A minibinder against a Saprospiraceae methyltransferase domain

The surface covered by the binder consisted mainly of a helical stretch of the target and the exposed edge of a neighboring beta strand, with nonpolar side chains in the middle and charged ones around the rim. The target was a methyltransferase domain-containing protein from a Saprospiraceae bacterium, and the binder was an 81-residue miniprotein. All structures and effects on binding described here were computed, and none was tested experimentally.

Target sequence: MIGSKVTWWDRLLSHFKEVHLTTVEGSPNPTLQVSLVQNRFQLSTENAIYSFDDLYLNFGLAFKQLKLPPNDSKFLLLGLGLGSVPFILEREHDAHYHTTAVEVDEAVIMLAARFTFPRLTQRIEVIHADAEIFVKTNEGQYDLIVVDLFLDDIVPPYFETQVGMLRLKKLLSSEGLLLINRLYRNGSDKKRTTAFYENIFCKVFSNARFLDVGGNWILVAGNGVSDSVLR

Starting binder sequence: MRRLLRRFLRREGIRSRFRRRRFRSSRRMRRRLREFFPEFDEIEELESDDGERLFIGTGPEYVLFILESPDGQPKYNVWLR

At the start, the binder's second helix and the loop after it lay across target residues E106 to R114. Its fifth strand ran beside target R123 to H128, making backbone hydrogen bonds to V126 and H128. Each mutant was built on the baseline, meaning the best design so far, and compared with it. Mutated positions always refer to the binder.

With R to E at position 32 introduced, predicted affinity fell sharply. R32, in the second helix, had formed a salt bridge with target E106, and the mutant could not be placed reliably on the target. Reversing the charge probably turned an attraction into a repulsion. The starting design remained the baseline.

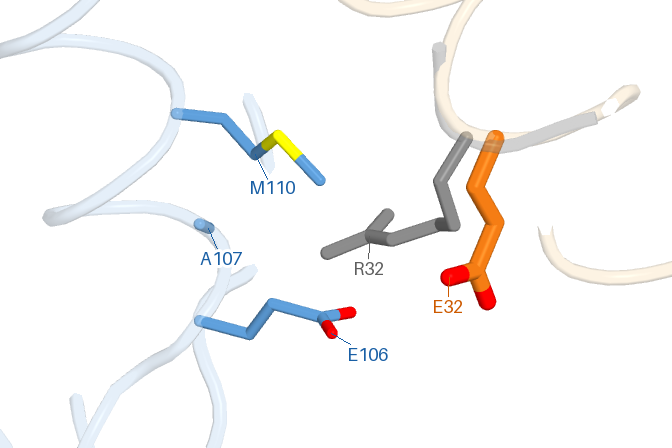
R to E at position 32 is overlaid on the baseline pose near target E106, A107 and M110, with the old side chain gray, the new one orange and target residues blue. In every panel, a dashed line is a polar contact in that particular model; some don't hold up in repeat predictions, and the text doesn't count them.

F to V at position 36 appeared highly beneficial to modeled binding. On the second helix, F36 had touched target I2, V24, A107, M110 and L111. Valine kept only M110 among these, along with the backbone hydrogen bond to target R114. Binder R32 gave up its salt bridge, instead lying against target M110 and hydrogen bonding to the backbone of target E25. Binder E61 lost its salt bridge to target K5, and binder E12 came near target E125. The smaller side chain may have let the helix settle more comfortably, a reminder that touching more residues need not mean fitting better. This mutant became the baseline.

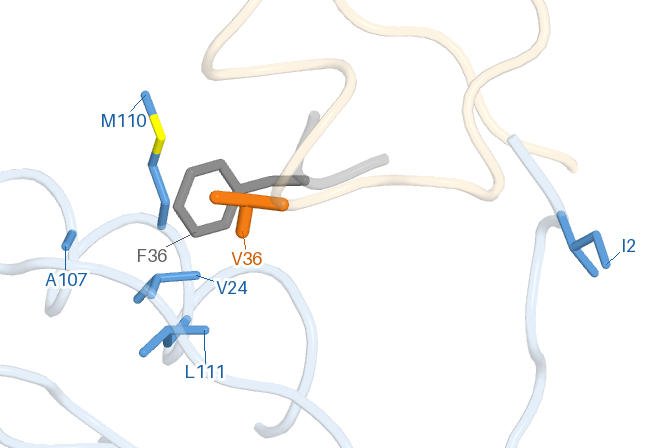
F to V at position 36 is shown with target I2, V24, A107, M110 and L111.

Introducing R to H at position 32, Q to Y at position 73 and K to R at position 75 greatly lowered predicted affinity. R32 had reached target E25 and M110, while on the fifth strand Q73 had rested against target I127 and A129, and K75 against target E125. Histidine is shorter than arginine and mostly uncharged, and the other replacements added bulk. No dependable complex emerged, and the loss could not be assigned to any one mutation.

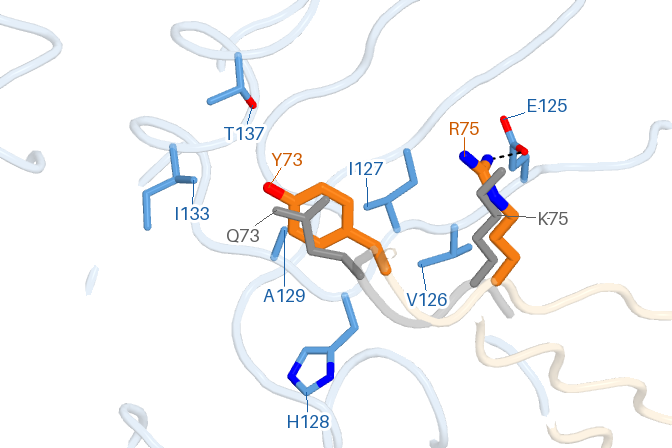
Q to Y at position 73 and K to R at position 75 are shown with target E125 through A129, I133 and T137.

E to W at position 39 was worth a look, because it severely impaired computed binding. E39, in the loop after the second helix, had made a salt bridge with target R114. Tryptophan offered a large neutral ring in place of the carboxylate, and the binder's position became uncertain. Losing the charge pair was a likely cause, though crowding may have contributed.

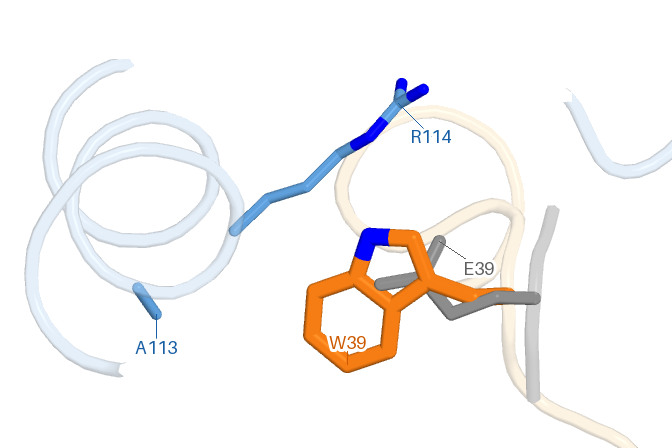
E to W at position 39 is overlaid on the baseline pose beside target A113 and R114.

Swapped into the baseline together, R to T at position 32, L to R at position 33 and V to F at position 36 strongly weakened predicted binding. All the original side chains had touched target M110. The mutant shortened one, charged another and restored the bulky ring at the third, and it had no well-defined binding arrangement. Disturbed packing around the methionine was a plausible explanation, although the individual effects were not separated.

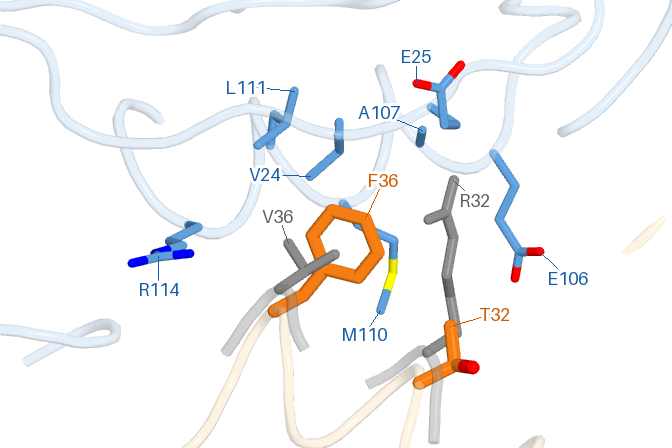
V to F at position 36 and R to T at position 32 are shown with target V24, E25, E106, A107, M110, L111 and R114.

In the mutant with E to R at position 12, modeled recognition of the target was far poorer than in the baseline. E12, on the first helix, had sat near the like charge of target E125, so arginine might have been expected to help. Instead, the binder could not be positioned with any certainty. The contacts did not explain this result.

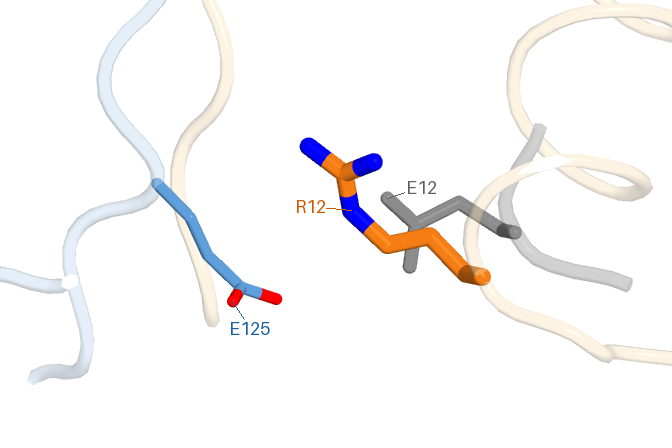
E to R at position 12 is shown with target E125.

With F to R at position 37 introduced, computed affinity dropped steeply. From the loop after the second helix, F37 had nestled against target M110, A113 and R114. Arginine would have brought a positive charge into a largely nonpolar spot beside another arginine, which may be why no reliable complex formed in the model.

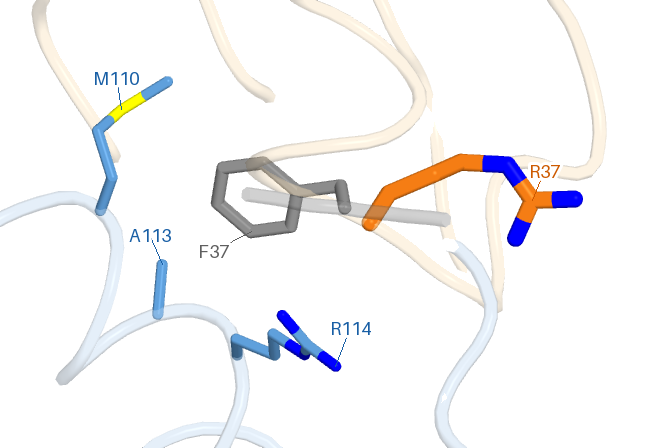
F to R at position 37 is shown with target M110, A113 and R114.

The combination of M to A at position 29, V to M at position 36 and W to N at position 79 appeared very detrimental to predicted binding. On the second helix, M29 had grazed target E106 and M110, and V36 had touched M110. On the fifth strand, W79 had lain against target R123. The mutant's placement was unresolved. Lost surface at positions 29 and 79, or the longer side chain at 36, could have been responsible.

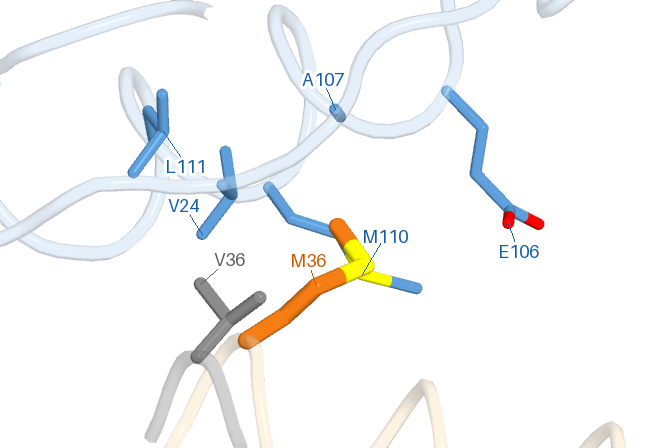
V to M at position 36 is overlaid on the baseline pose among target V24, E106, A107, M110 and L111.

Introducing P to V at position 74 raised predicted affinity. Valine kept the fifth strand's backbone hydrogen bond with target H128, though it lost proline's packing against that residue. Binder R32 regained its salt bridge with target E106, while binder Q73 lost contact with target A129. Proline lacks a backbone NH and fits poorly in most strand positions, whereas beta-branched valine favors them, so the gain may have come from a more regular strand. This mutant became the baseline, carrying V36 and V74.

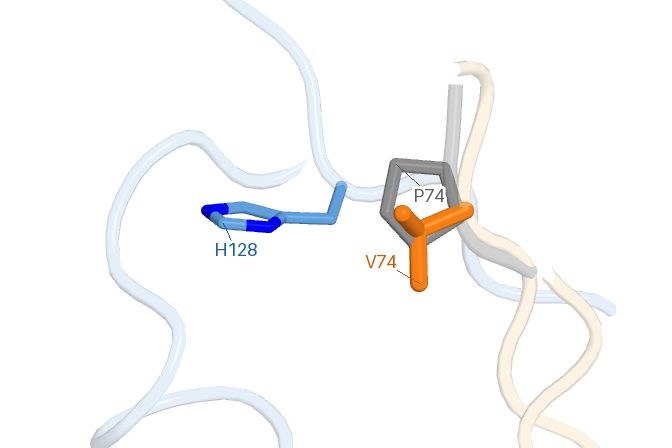
P to V at position 74 is shown with target H128.

I to L at position 56 was of interest because it left modeled binding about the same. Neither side chain, on the binder's third strand, made sustained contact with the target. Exchanging similar hydrophobic residues away from the interface presumably changed little, and I56 was kept.

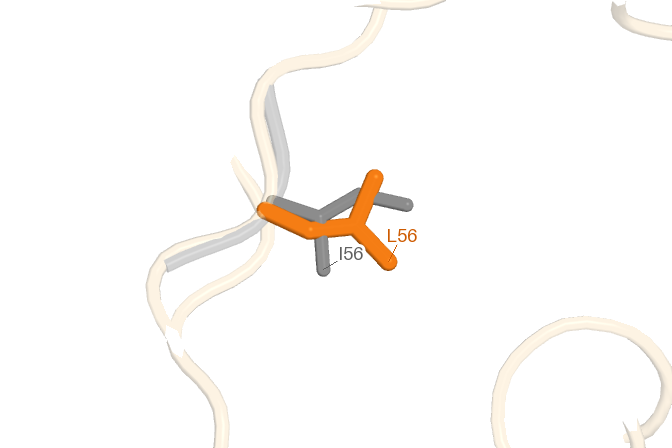
I to L at position 56 is shown, with no target residue close enough to draw.

Swapped into the baseline, Y to F at position 76 did not appreciably alter predicted binding. This fifth-strand residue still lay against target I109 and M110 and kept its backbone hydrogen bond with target V126. Removing the hydroxyl eliminated a hydrogen bond to target E106, and binder R32 also lost its salt bridge to that glutamate. The ring and backbone therefore seemed to matter more than these polar contacts. The baseline retained Y76.

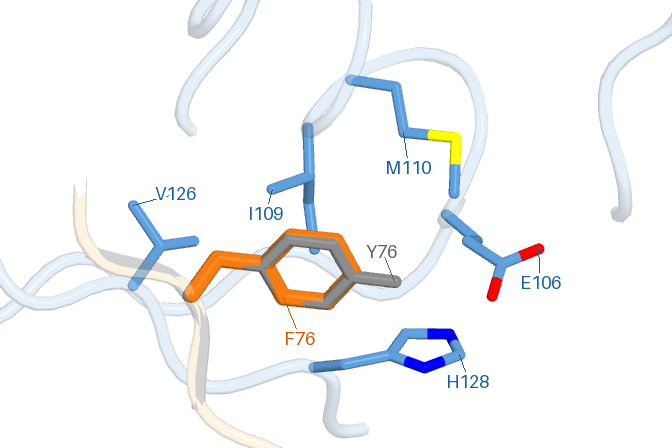
Y to F at position 76 is shown with target E106, I109, M110, V126 and H128.

In the mutant with R to F at position 11, E to D at position 39 and L to Y at position 64, computed recognition was much poorer. R11, on the first helix, had been near the like charge of target R123, and L64, on the fourth strand, had only brushed target A113. E39 had paired with target R114. Aspartate kept the charge but shortened the reach, and either new ring could have disturbed packing. No trustworthy arrangement was found to distinguish these possibilities.

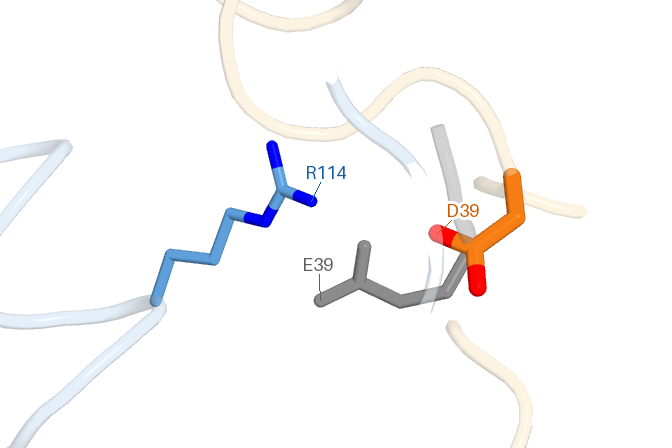
E to D at position 39 is shown with target R114.

With F to L at position 37, I to W at position 66 and W to F at position 79 introduced, predicted affinity fell a long way. The mutations shrank the side chains that had met target M110, A113 and R114 (F37) and target R123 (W79). They also enlarged fourth-strand I66, which had just reached target M110. The binder's placement became doubtful, suggesting that hydrophobic character without the matching shapes was insufficient, though no single mutation could be blamed.

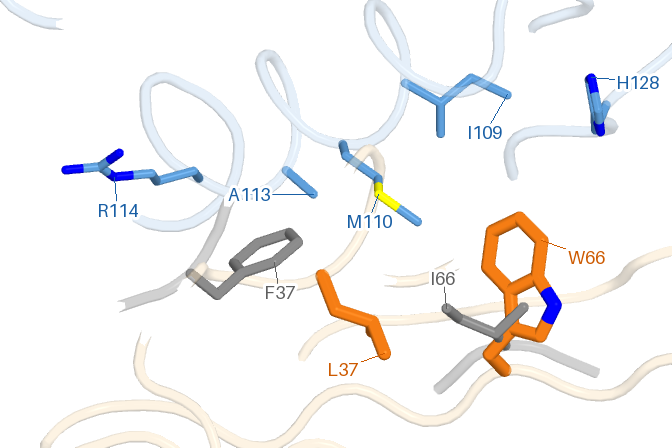
F to L at position 37 and I to W at position 66 are overlaid on the baseline pose near target I109, M110, A113, R114 and H128.

F to W at position 37 appeared strongly detrimental to modeled binding. The mutant had no dependable fit to the target despite keeping an aromatic side chain. The space that phenylalanine had filled beside target M110, A113 and R114 was perhaps too tight for an indole.

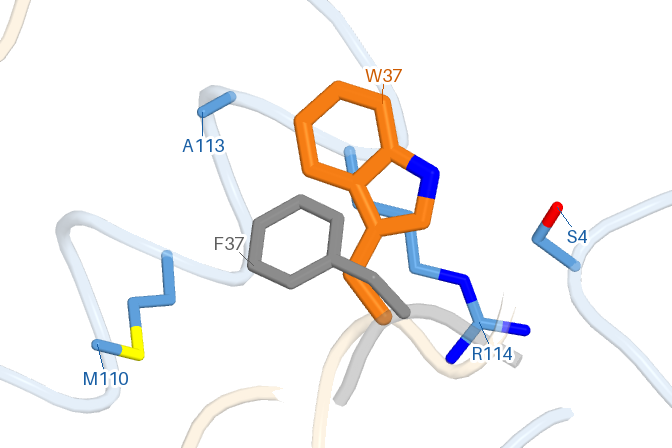
F to W at position 37 is shown with target S4, M110, A113 and R114.

Introducing E to D at position 12 lowered predicted affinity substantially. The shorter aspartate had no lasting target contact, so the apparently unfavorable approach to target E125 was gone. Again the contacts offered no explanation. Since both arginine and aspartate fared poorly, glutamate may have been supporting the binder's own first helix.

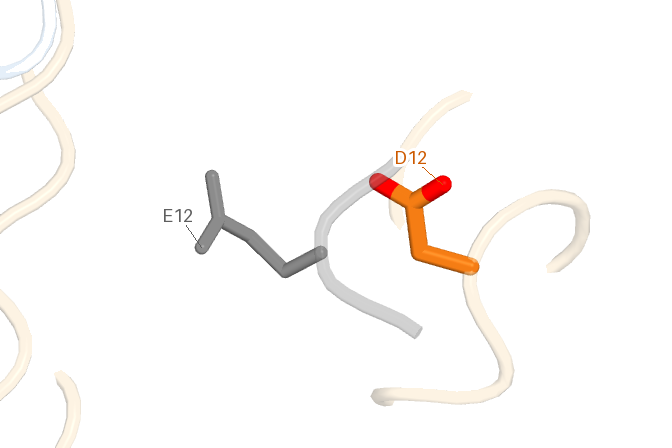
E to D at position 12 is shown with the old binder overlaid on the new pose and no target residue close enough to draw.

The combination of R to K at position 53, Y to F at position 76 and N to Q at position 77 merited a look, because it improved computed binding. Position 53, on the third strand, had no persistent target contact before or after. F76 kept the packing and backbone pairing of tyrosine, while target E106 again lost its bonds to binder positions 76 and 32. On the fifth strand, N77 had lightly touched target I124 and E125, and glutamine also grazed R123. Because F76 alone had been neutral, the gain presumably involved K53, Q77 or the combination, but these slight contacts did not settle which. All three mutations entered the baseline.

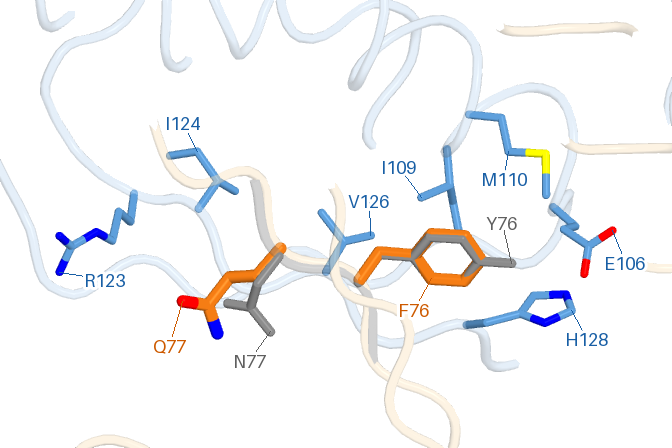
Y to F at position 76 and N to Q at position 77 are shown with target E106, I109, M110, R123, I124, V126 and H128.

Swapped into the new baseline, F to Y at position 37 greatly impaired predicted binding. Only a hydroxyl was added to the ring that had met target M110, A113 and R114, yet the complex could no longer be modeled reliably. Together with the arginine and tryptophan results, this suggested a snug site with little tolerance for extra size or polarity.

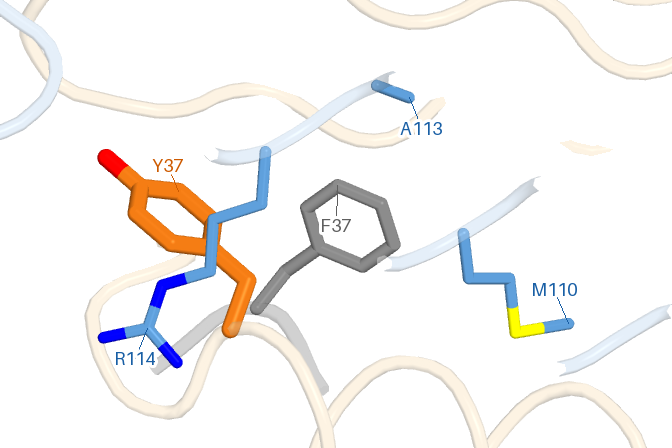
F to Y at position 37 is shown with target M110, A113 and R114.

In the mutant with E to Y at position 12, E to Y at position 39 and Y to K at position 62, modeled recognition was far below that of the baseline. The mutations removed the glutamate near target E125, the salt bridge to target R114, and the fourth-strand ring that had rested on target P118. No clear binding arrangement remained. Other single mutations at positions 12 and 39 had already been costly, so the effect of K62 could not be judged.

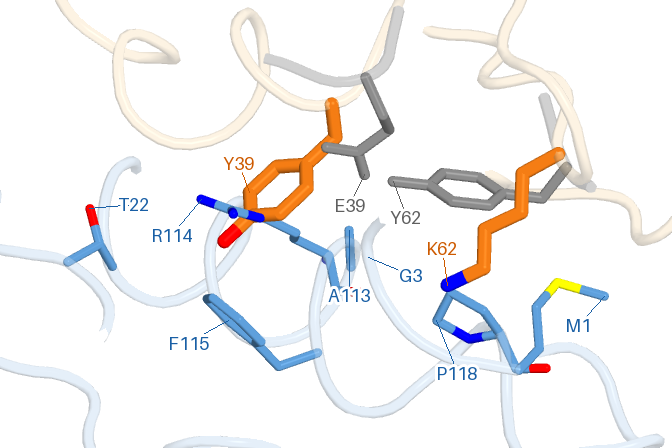
Y to K at position 62 and E to Y at position 39 are overlaid on the baseline pose near target M1, G3, T22, A113, R114, F115 and P118.

The best design overall carried V36, K53, V74, F76 and Q77. It was predicted to bind far better than the starting design, and its interface was modeled with confidence.

Final binder sequence: MRRLLRRFLRREGIRSRFRRRRFRSSRRMRRRLREVFPEFDEIEELESDDGEKLFIGTGPEYVLFILESPDGQVKFQVWLR

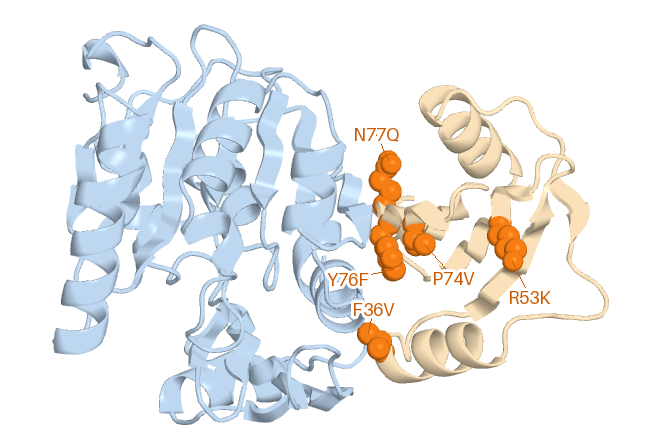
The whole final complex is shown with the target pale blue, the binder pale orange and the side chains that differ from the start as orange spheres.

Taken together, the predictions favored a closely fitted nonpolar surface around target M110, supplied by binder M29, L33, V36, F37 and F76. Position 36 did best with compact valine and position 37 with phenylalanine, while position 76 accepted either phenylalanine or tyrosine. Along the target's strand edge, they favored backbone pairing from positions 74 and 76 to target H128 and V126, with valine preferred over proline at 74. Binder Y62, V78, W79 and L80 extended the contact over target F117, P118 and R123, although none was tested alone.

At the rim, the predictions favored glutamate at position 39 opposite target R114, and arginine at position 32 even when its salt bridge to target E106 was absent. They argued against a negative charge at 32, a bulky ring at 36 or 39, and larger or more polar side chains at 37. They also argued against replacing binder E12 merely because it sat near a like charge.